Designing a nanobody against ClpS

The target is the ATP-dependent Clp protease adapter protein ClpS from Cyanobacteriota.

Target sequence: MSVETLEKRSTNRKLAPRYRVLLHNDDYNSMEYVVQVLMQTVPSITQPQAVSIMMEAHTNGMALVITCAQEHAEFYCETLKNHGLTSTIEPEE

Starting nanobody, numbered sequentially: QVQLVESGGGLVQAGGSLRLSCAASGRTSSLKAMGWFRRAPGKEREFVATILLSWDYPFYTDSVKGRFTISRDHAKNTVSLQMNSLRPEDTAVYYCAAALDLRYPQNPEKYDYWGQGTRVTVSA

The two are predicted to dock like this:
């Protein structure tokens, strides 16, 4: 990895594209399970936040879980899917 | 089996308040939600409010947000609905309901136990 590449990554953190991690409604998992998986997958999410995200997905069809760097968004999305939830990512812009 | 008994209904003037109570008895430990639905004359039952029992998390239909408050008394197995700033359109029979499954807390067909209802009449 070049010195310029390393410096660009370290100095352009704010400018890198960010991704929204979305949770979609599902009719298979209990609400308790959805809340548990959200908290286990995204450590910064508190229990009240996880309940709110779950209920918004249920009521509105989808909810924002977190906005973060692409690598983390891909990890969170894949981890949610591996636990049987329906999740996608999209660019913030 | 779970039995639900409502109380607190009555006649009140617009702008007034009522407090409904629902007492649950029987095998209540498996319940996941308790809430309130209402039926106005000529209409289907509609969701008013529910509380998710695992987290004491309340939900309200849009027309009652800011006016109604659902709360739970853990010691008495009682859920209450404080109804403030009542309007004539709030006139209905109010039913307490309880569910074993949390997937659809706003859908009346997903509630397993129902009370007999308490009438609320709001006069102009």
């Amino acid at each position: 990895m070049s010195v310029e590449t390393l410096e660009k990554r370290s100095t352009n953190r704010k400018l890198a594209p960010r991704y929204r991690v979305l949770l979609h409604n599902d009719d298979y998992n209990s609400m308790e399970y959805v809340v548990q998986v959200l908290m286990q997958t995204v450590p910064s999410i508190t229990q009240p936040q996880a309940v709110s995200i779950m209920m918004e997905a249920h009521t509105n069809g989808m909810a924002l879980v977190i906005t973060c760097a692409q690598e983390h968004a891909e990890f969170y999305c894949e981890t949610l899917k591996n636990h049987g939830l329906t999740s996608t990512i999209e660019p913030e812009e | 089996q779970v039995q639900l008994v409502e109380s607190g209904g009555g006649l009140v003037q617009a702008g007034g308040s009522l407090r409904l109570s629902c007492a649950a008895s029987g095998r209540t430990s498996s319940l996941k939600a308790m809430g309130w639905f209402r039926r106005a004359p000529g209409k289907e039952r509609e969701f008013v409010a529910t509380i998710l029992l695992s987290w004491d998390y309340p939900f309200y239909t849009d027309s009652v947000k800011g006016r109604f408050t659902i709360s739970r008394d853990h010691a008495k197995n009682t859920v209450s609905l404080q109804m403030n700033s009542l309007r004539p359109e709030d006139t209905a029979v109010y039913y307490c309901a309880a569910a074993l499954d949390l997937r659809y807390p706003q859908n009346p067909e997903k509630y397993d136990y129902w009370g007999q209802g308490t009438r609320v009449t709001v006069s102009a």

All structures and binding effects here are computational predictions, not experimental measurements.

1. How would you describe the impact of the binder replacement S54->T in CDR2? Prediction: positive, most likely. The starting binder cannot be placed reliably on the target, and the new T54 only grazes target E32, so the contacts do not explain the gain. This mutant becomes the baseline, the best design so far.

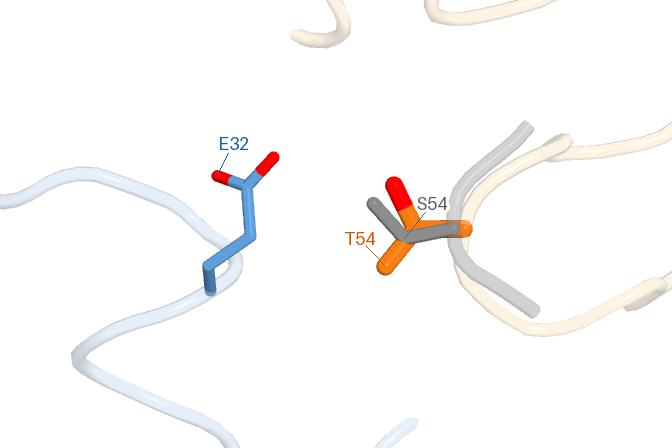
S54->T beside target E32, with the old side chain gray, the new one orange and the target blue. These views use one predicted model apiece and draw its polar contacts as dashes; the description keeps to bonds found in a majority of the models.

2. Do K32->R in CDR1 and P105->M in CDR3 improve binding? Prediction: yes, greatly. Binder R32 keeps the salt bridge to target E32, while position 105 shifts its packing from target M55 to M31. Binder T54 gains a hydrogen bond to target E32, binder Y57 meets target M55, and binder L102 forms a backbone-to-backbone hydrogen bond with target M31, though binder R103 loses its backbone bond to target H58. Neither replacement can be credited alone, and both join the baseline.

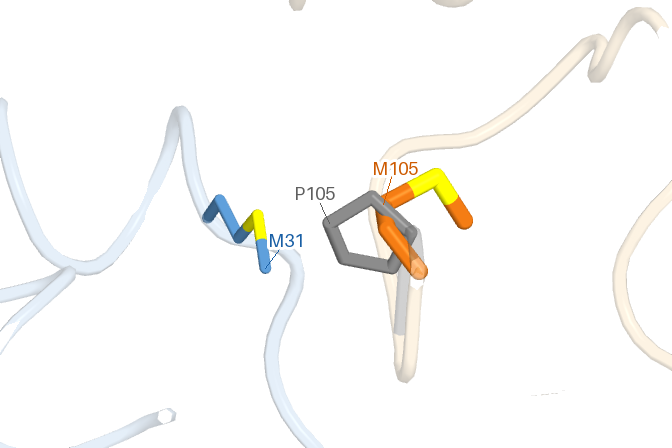
P105->M beside target M31, with the old binder superimposed on the new pose.

3. Is the mutant with L102->V and Y104->W in CDR3 affinity-enhancing, affinity-reducing or neutral? Prediction: strongly affinity-reducing. W104 preserves the packing and hydrogen bond with target D27. The shorter V102 still touches target M31 but loses the backbone bond to it and the packing against target E32. These losses may be responsible, although the bulkier tryptophan could contribute. Neither is kept.

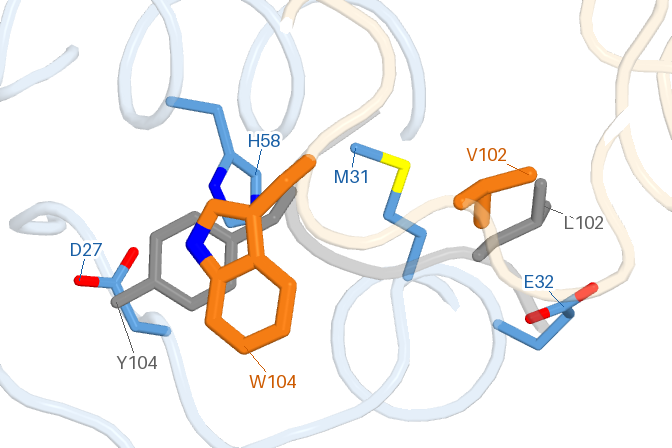
L102->V and Y104->W with target D27, M31, E32 and H58.

4. Is binding diminished by W55->F in CDR2? Prediction: yes, diminished. Binder W55 lies against target M31, E32, V35, Q47, V51 and M54. Phenylalanine no longer reaches M54, suggesting that its smaller ring fills this largely nonpolar surface less well. W55 stays.

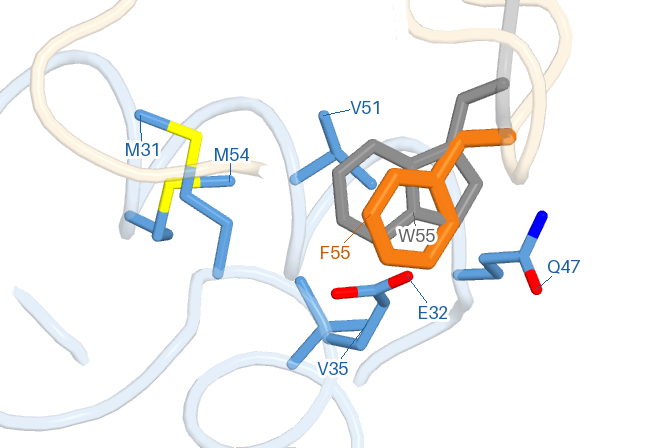
W55->F among target M31, E32, V35, Q47, V51 and M54.

5. Are W55->I in CDR2 and R103->T in CDR3 bad news for binding? Prediction: yes, very bad news. In the baseline, W55 packs broadly against the target helices, while R103 touches target S30 and hydrogen-bonds to the backbone of target Y28. The mutant has no dependable docked arrangement. Losing the large ring is a plausible cause, but the two effects cannot be separated. The baseline stands.

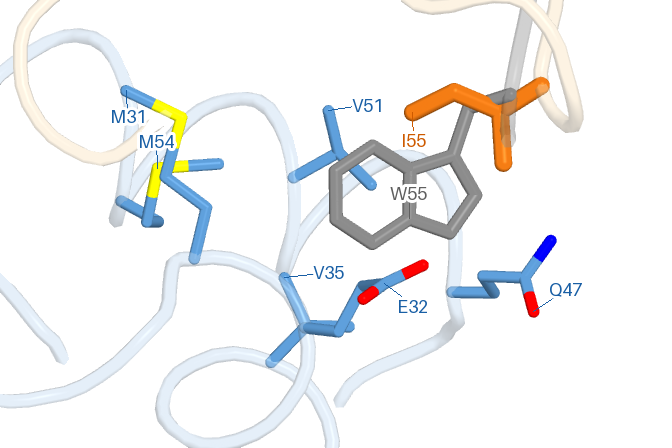
W55->I, overlaid on the earlier design's pose, with target M31, E32, V35, Q47, V51 and M54.

6. Following R32->L in CDR1, how does the binder compare with the baseline? Prediction: it binds far worse. Leucine cannot form the salt bridge to target E32 and finds no lasting contact. The hydrogen bonds from binder L102 to target M31 and binder Y104 to target D27 also vanish, so the charge pair may help position CDR3. R32 stays.

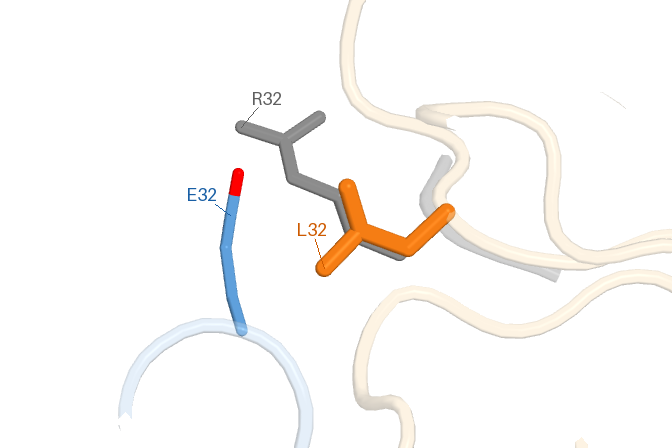
Binder R32->L beside target E32.

7. What is the impact of R103->I and Q106->E in CDR3? Prediction: positive, most likely. I103 trades a hydrogen bond to the backbone of target Y28 for packing against that residue, and still touches target S30. Where Q106 only brushes target H58 and T59, E106 packs against H58 and hydrogen-bonds to it, as suits a carboxylate beside histidine. Together these gains apparently outweigh the lost hydrogen bond between binder Y104 and target D27. Both replacements enter the baseline.

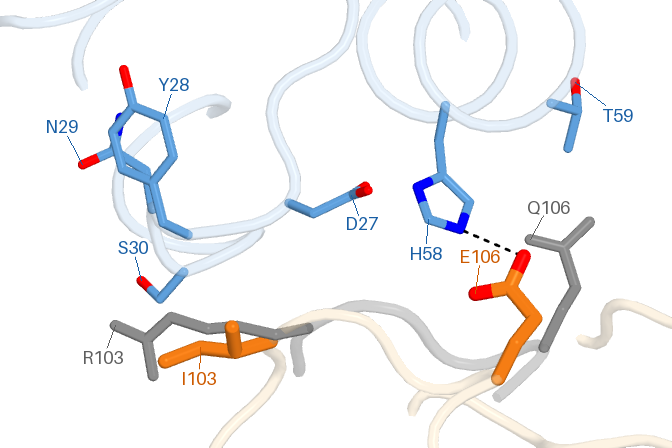
R103->I and Q106->E with target D27, Y28, N29, S30, H58 and T59.

8. Does Y57->W in CDR2 improve binding? Prediction: no, it makes binding much worse. Y57 rests on target V51 and M55, whereas the tryptophan mutant cannot be placed with confidence. The larger ring may not fit this hydrophobic patch. Y57 stays.

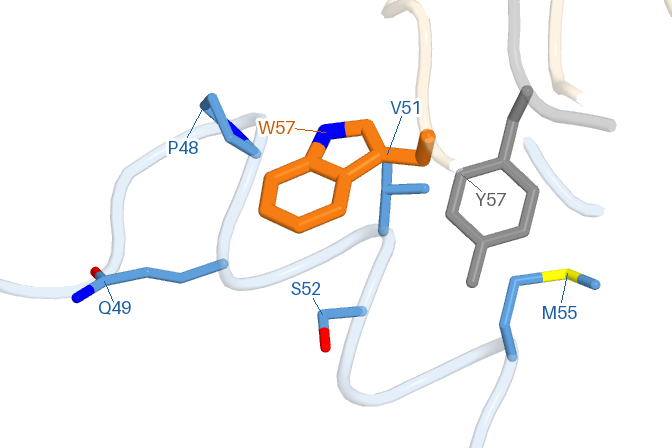
Y57->W with target P48, Q49, V51, S52 and M55.

9. How would you classify the mutant with Y57->T in CDR2 and E106->I in CDR3? Prediction: strongly affinity-reducing. T57 scarcely reaches target V51 and M55, and I106, whose side chain cannot hydrogen-bond, only skims target H58. Either loss could matter, and neither replacement is kept.

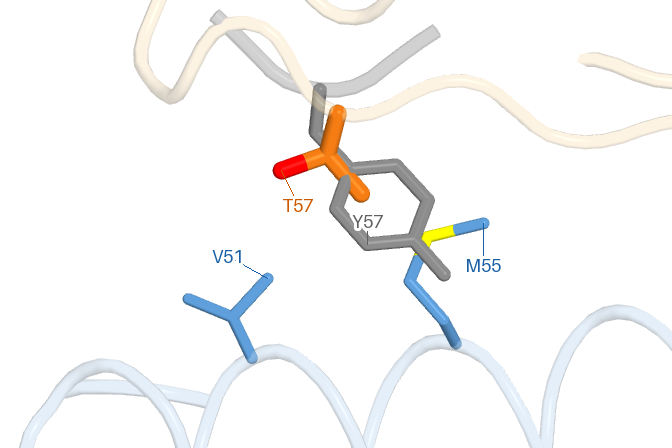
Y57->T beside target V51 and M55.

10. Is binding diminished by L31->T in CDR1 and M105->P in CDR3? Prediction: no, it is about the same. Binder position 31 makes no persistent contact either way, and proline, like methionine, lies against target M31. Packing lapses between binder L52 and target M31, and between binder Y104 and target D27, without evident net cost. Methionine thus seems dispensable at 105, but the baseline is unchanged.

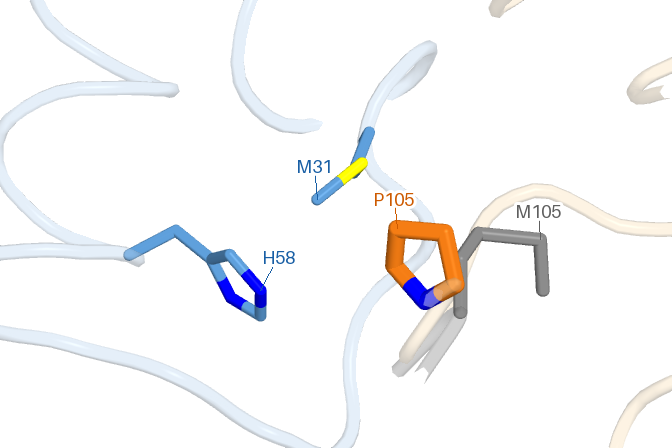
M105->P with target M31 and H58.

11. Are D101->E and I103->Y in CDR3 bad news for binding? Prediction: neither good nor bad. D101 sits near the similarly charged target E32, whereas E101 has no stable contact. Y103 lies against target N29 and S30 instead of Y28 and S30, perhaps an even exchange. Neither is carried forward.

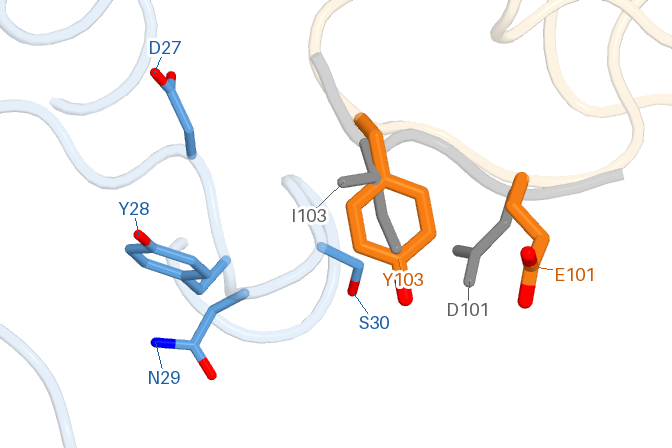
D101->E and I103->Y with target D27, Y28, N29 and S30.

12. With D101->E alone, how does the binder compare with the baseline? Prediction: it binds comparably. The close approach to target E32 again disappears with no steady contact in its place, suggesting that this repulsion costs little. D101 stays.

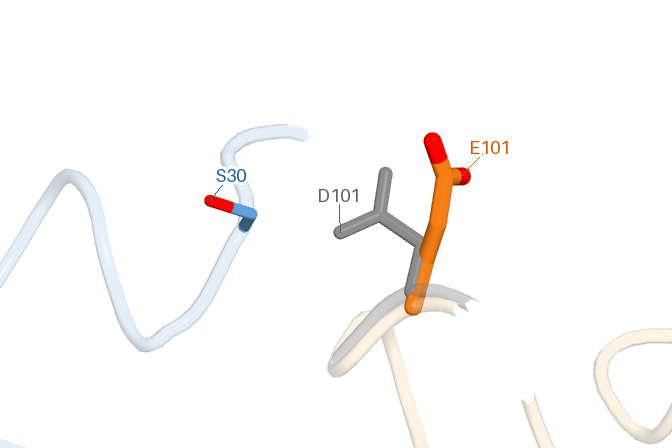
D101->E near target S30.

13. How would you describe the impact of Y104->T in CDR3? Prediction: very negative, most likely. Y104 lies against target D27, but T104 meets target H58. Binder I103 shifts from target S30 to D27, binder W55 loses target M31, and binder L102 loses target E32. New contacts from binder D101 and M105 to target S30 and M55, respectively, do not compensate. The ring may hold the surrounding interface in shape, and Y104 stays.

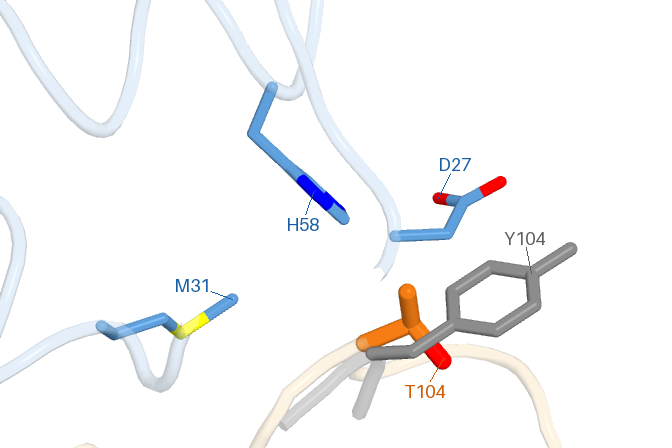
Y104->T with target D27, M31 and H58.

14. Do D101->Y and E106->Y in CDR3 improve binding? Prediction: no, they make it much worse. Y101 gains packing against target S30, but Y106 gives up glutamate's hydrogen bond and hardly touches target H58 and T59. Although the backbone of binder M105 now bonds to H58, binder W55 loses target M31 and M54, and binder L102 loses target E32. The added bulk may unsettle the central packing. Neither is kept.

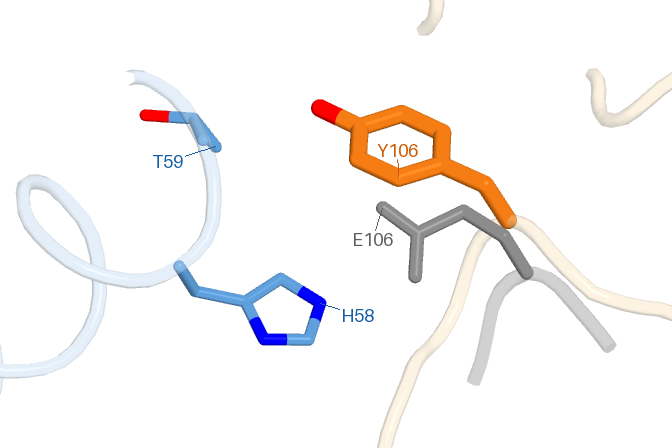
E106->Y beside target H58 and T59.

15. Is the mutant with L102->N and E106->D in CDR3 affinity-enhancing, affinity-reducing or neutral? Prediction: strongly affinity-reducing. No reliable bound arrangement emerges. Polar asparagine may suit target M31 less well than leucine does, and aspartate may be too short to reach target H58, but neither is tested alone. The baseline stands.

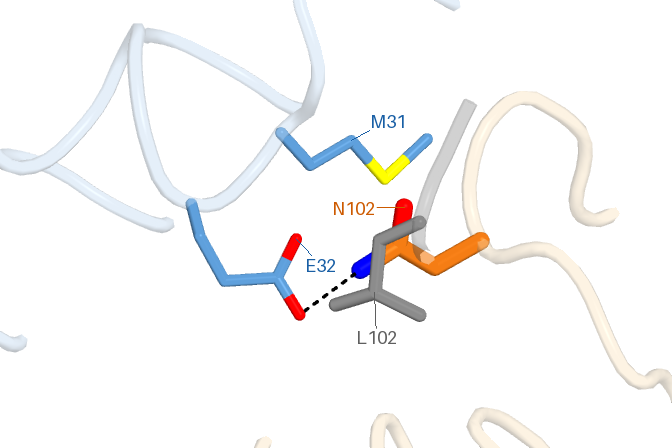
L102->N beside target M31 and E32.

16. Is binding diminished by L52->I in CDR2? Prediction: yes, diminished. L52 packs against target M31, while I52 makes only glancing contact with target M31 and M55. The two side chains are equal in size, so branching nearer the backbone probably spoils the fit. L52 stays.

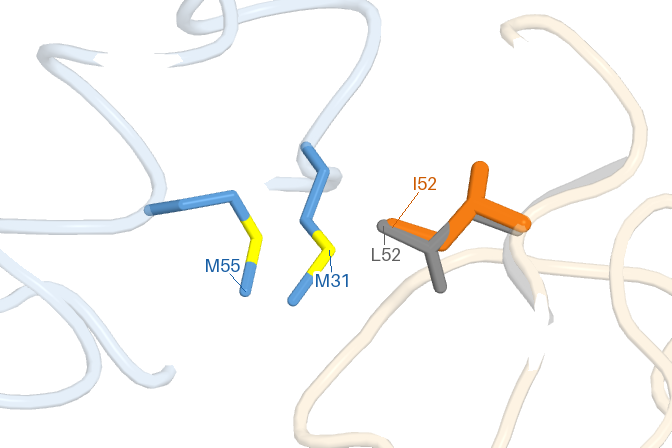
L52->I with target M31 and M55.

The best design is mutant 7, which carries K32->R, S54->T, R103->I, P105->M and Q106->E. It is predicted to bind far better than the start, with moderate confidence in its modelled interface.

Final sequence: QVQLVESGGGLVQAGGSLRLSCAASGRTSSLRAMGWFRRAPGKEREFVATILLTWDYPFYTDSVKGRFTISRDHAKNTVSLQMNSLRPEDTAVYYCAAALDLIYMENPEKYDYWGQGTRVTVSA

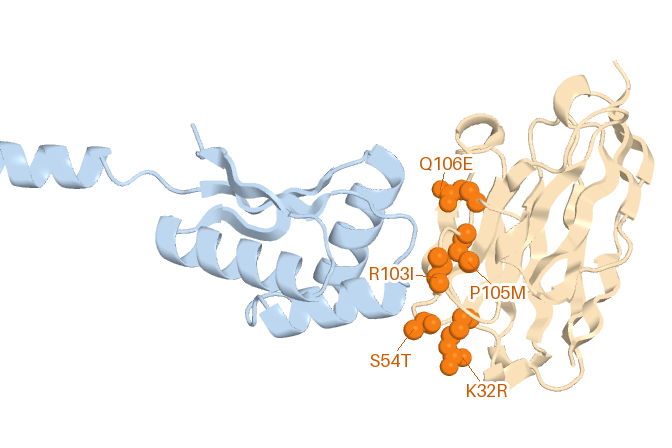
The whole final complex, with the target pale blue, the binder pale orange and side chains that differ from the start as orange spheres.

The predictions favor a binder that surrounds target M31 with nonpolar side chains and gives target E32 polar partners. On the binder, that means a broad tryptophan at 55, leucines at 52 and 102, a positive arginine at 32 and a hydrogen-bonding threonine at 54. Around this core, they favor tyrosine at 57 against target V51 and M55, tyrosine at 104 beside target D27, and the pairing of isoleucine at 103 on target Y28 with glutamate at 106 on target H58.

Binder positions 31, 101, 103 and 105 appear to allow some variation. The predictions argue against removing the charge at 32, shrinking the aromatics at 55 or 104, enlarging the ring at 57 or moving the branch at 52. Replacing L102 or E106 also looks risky, though that evidence comes only from paired replacements.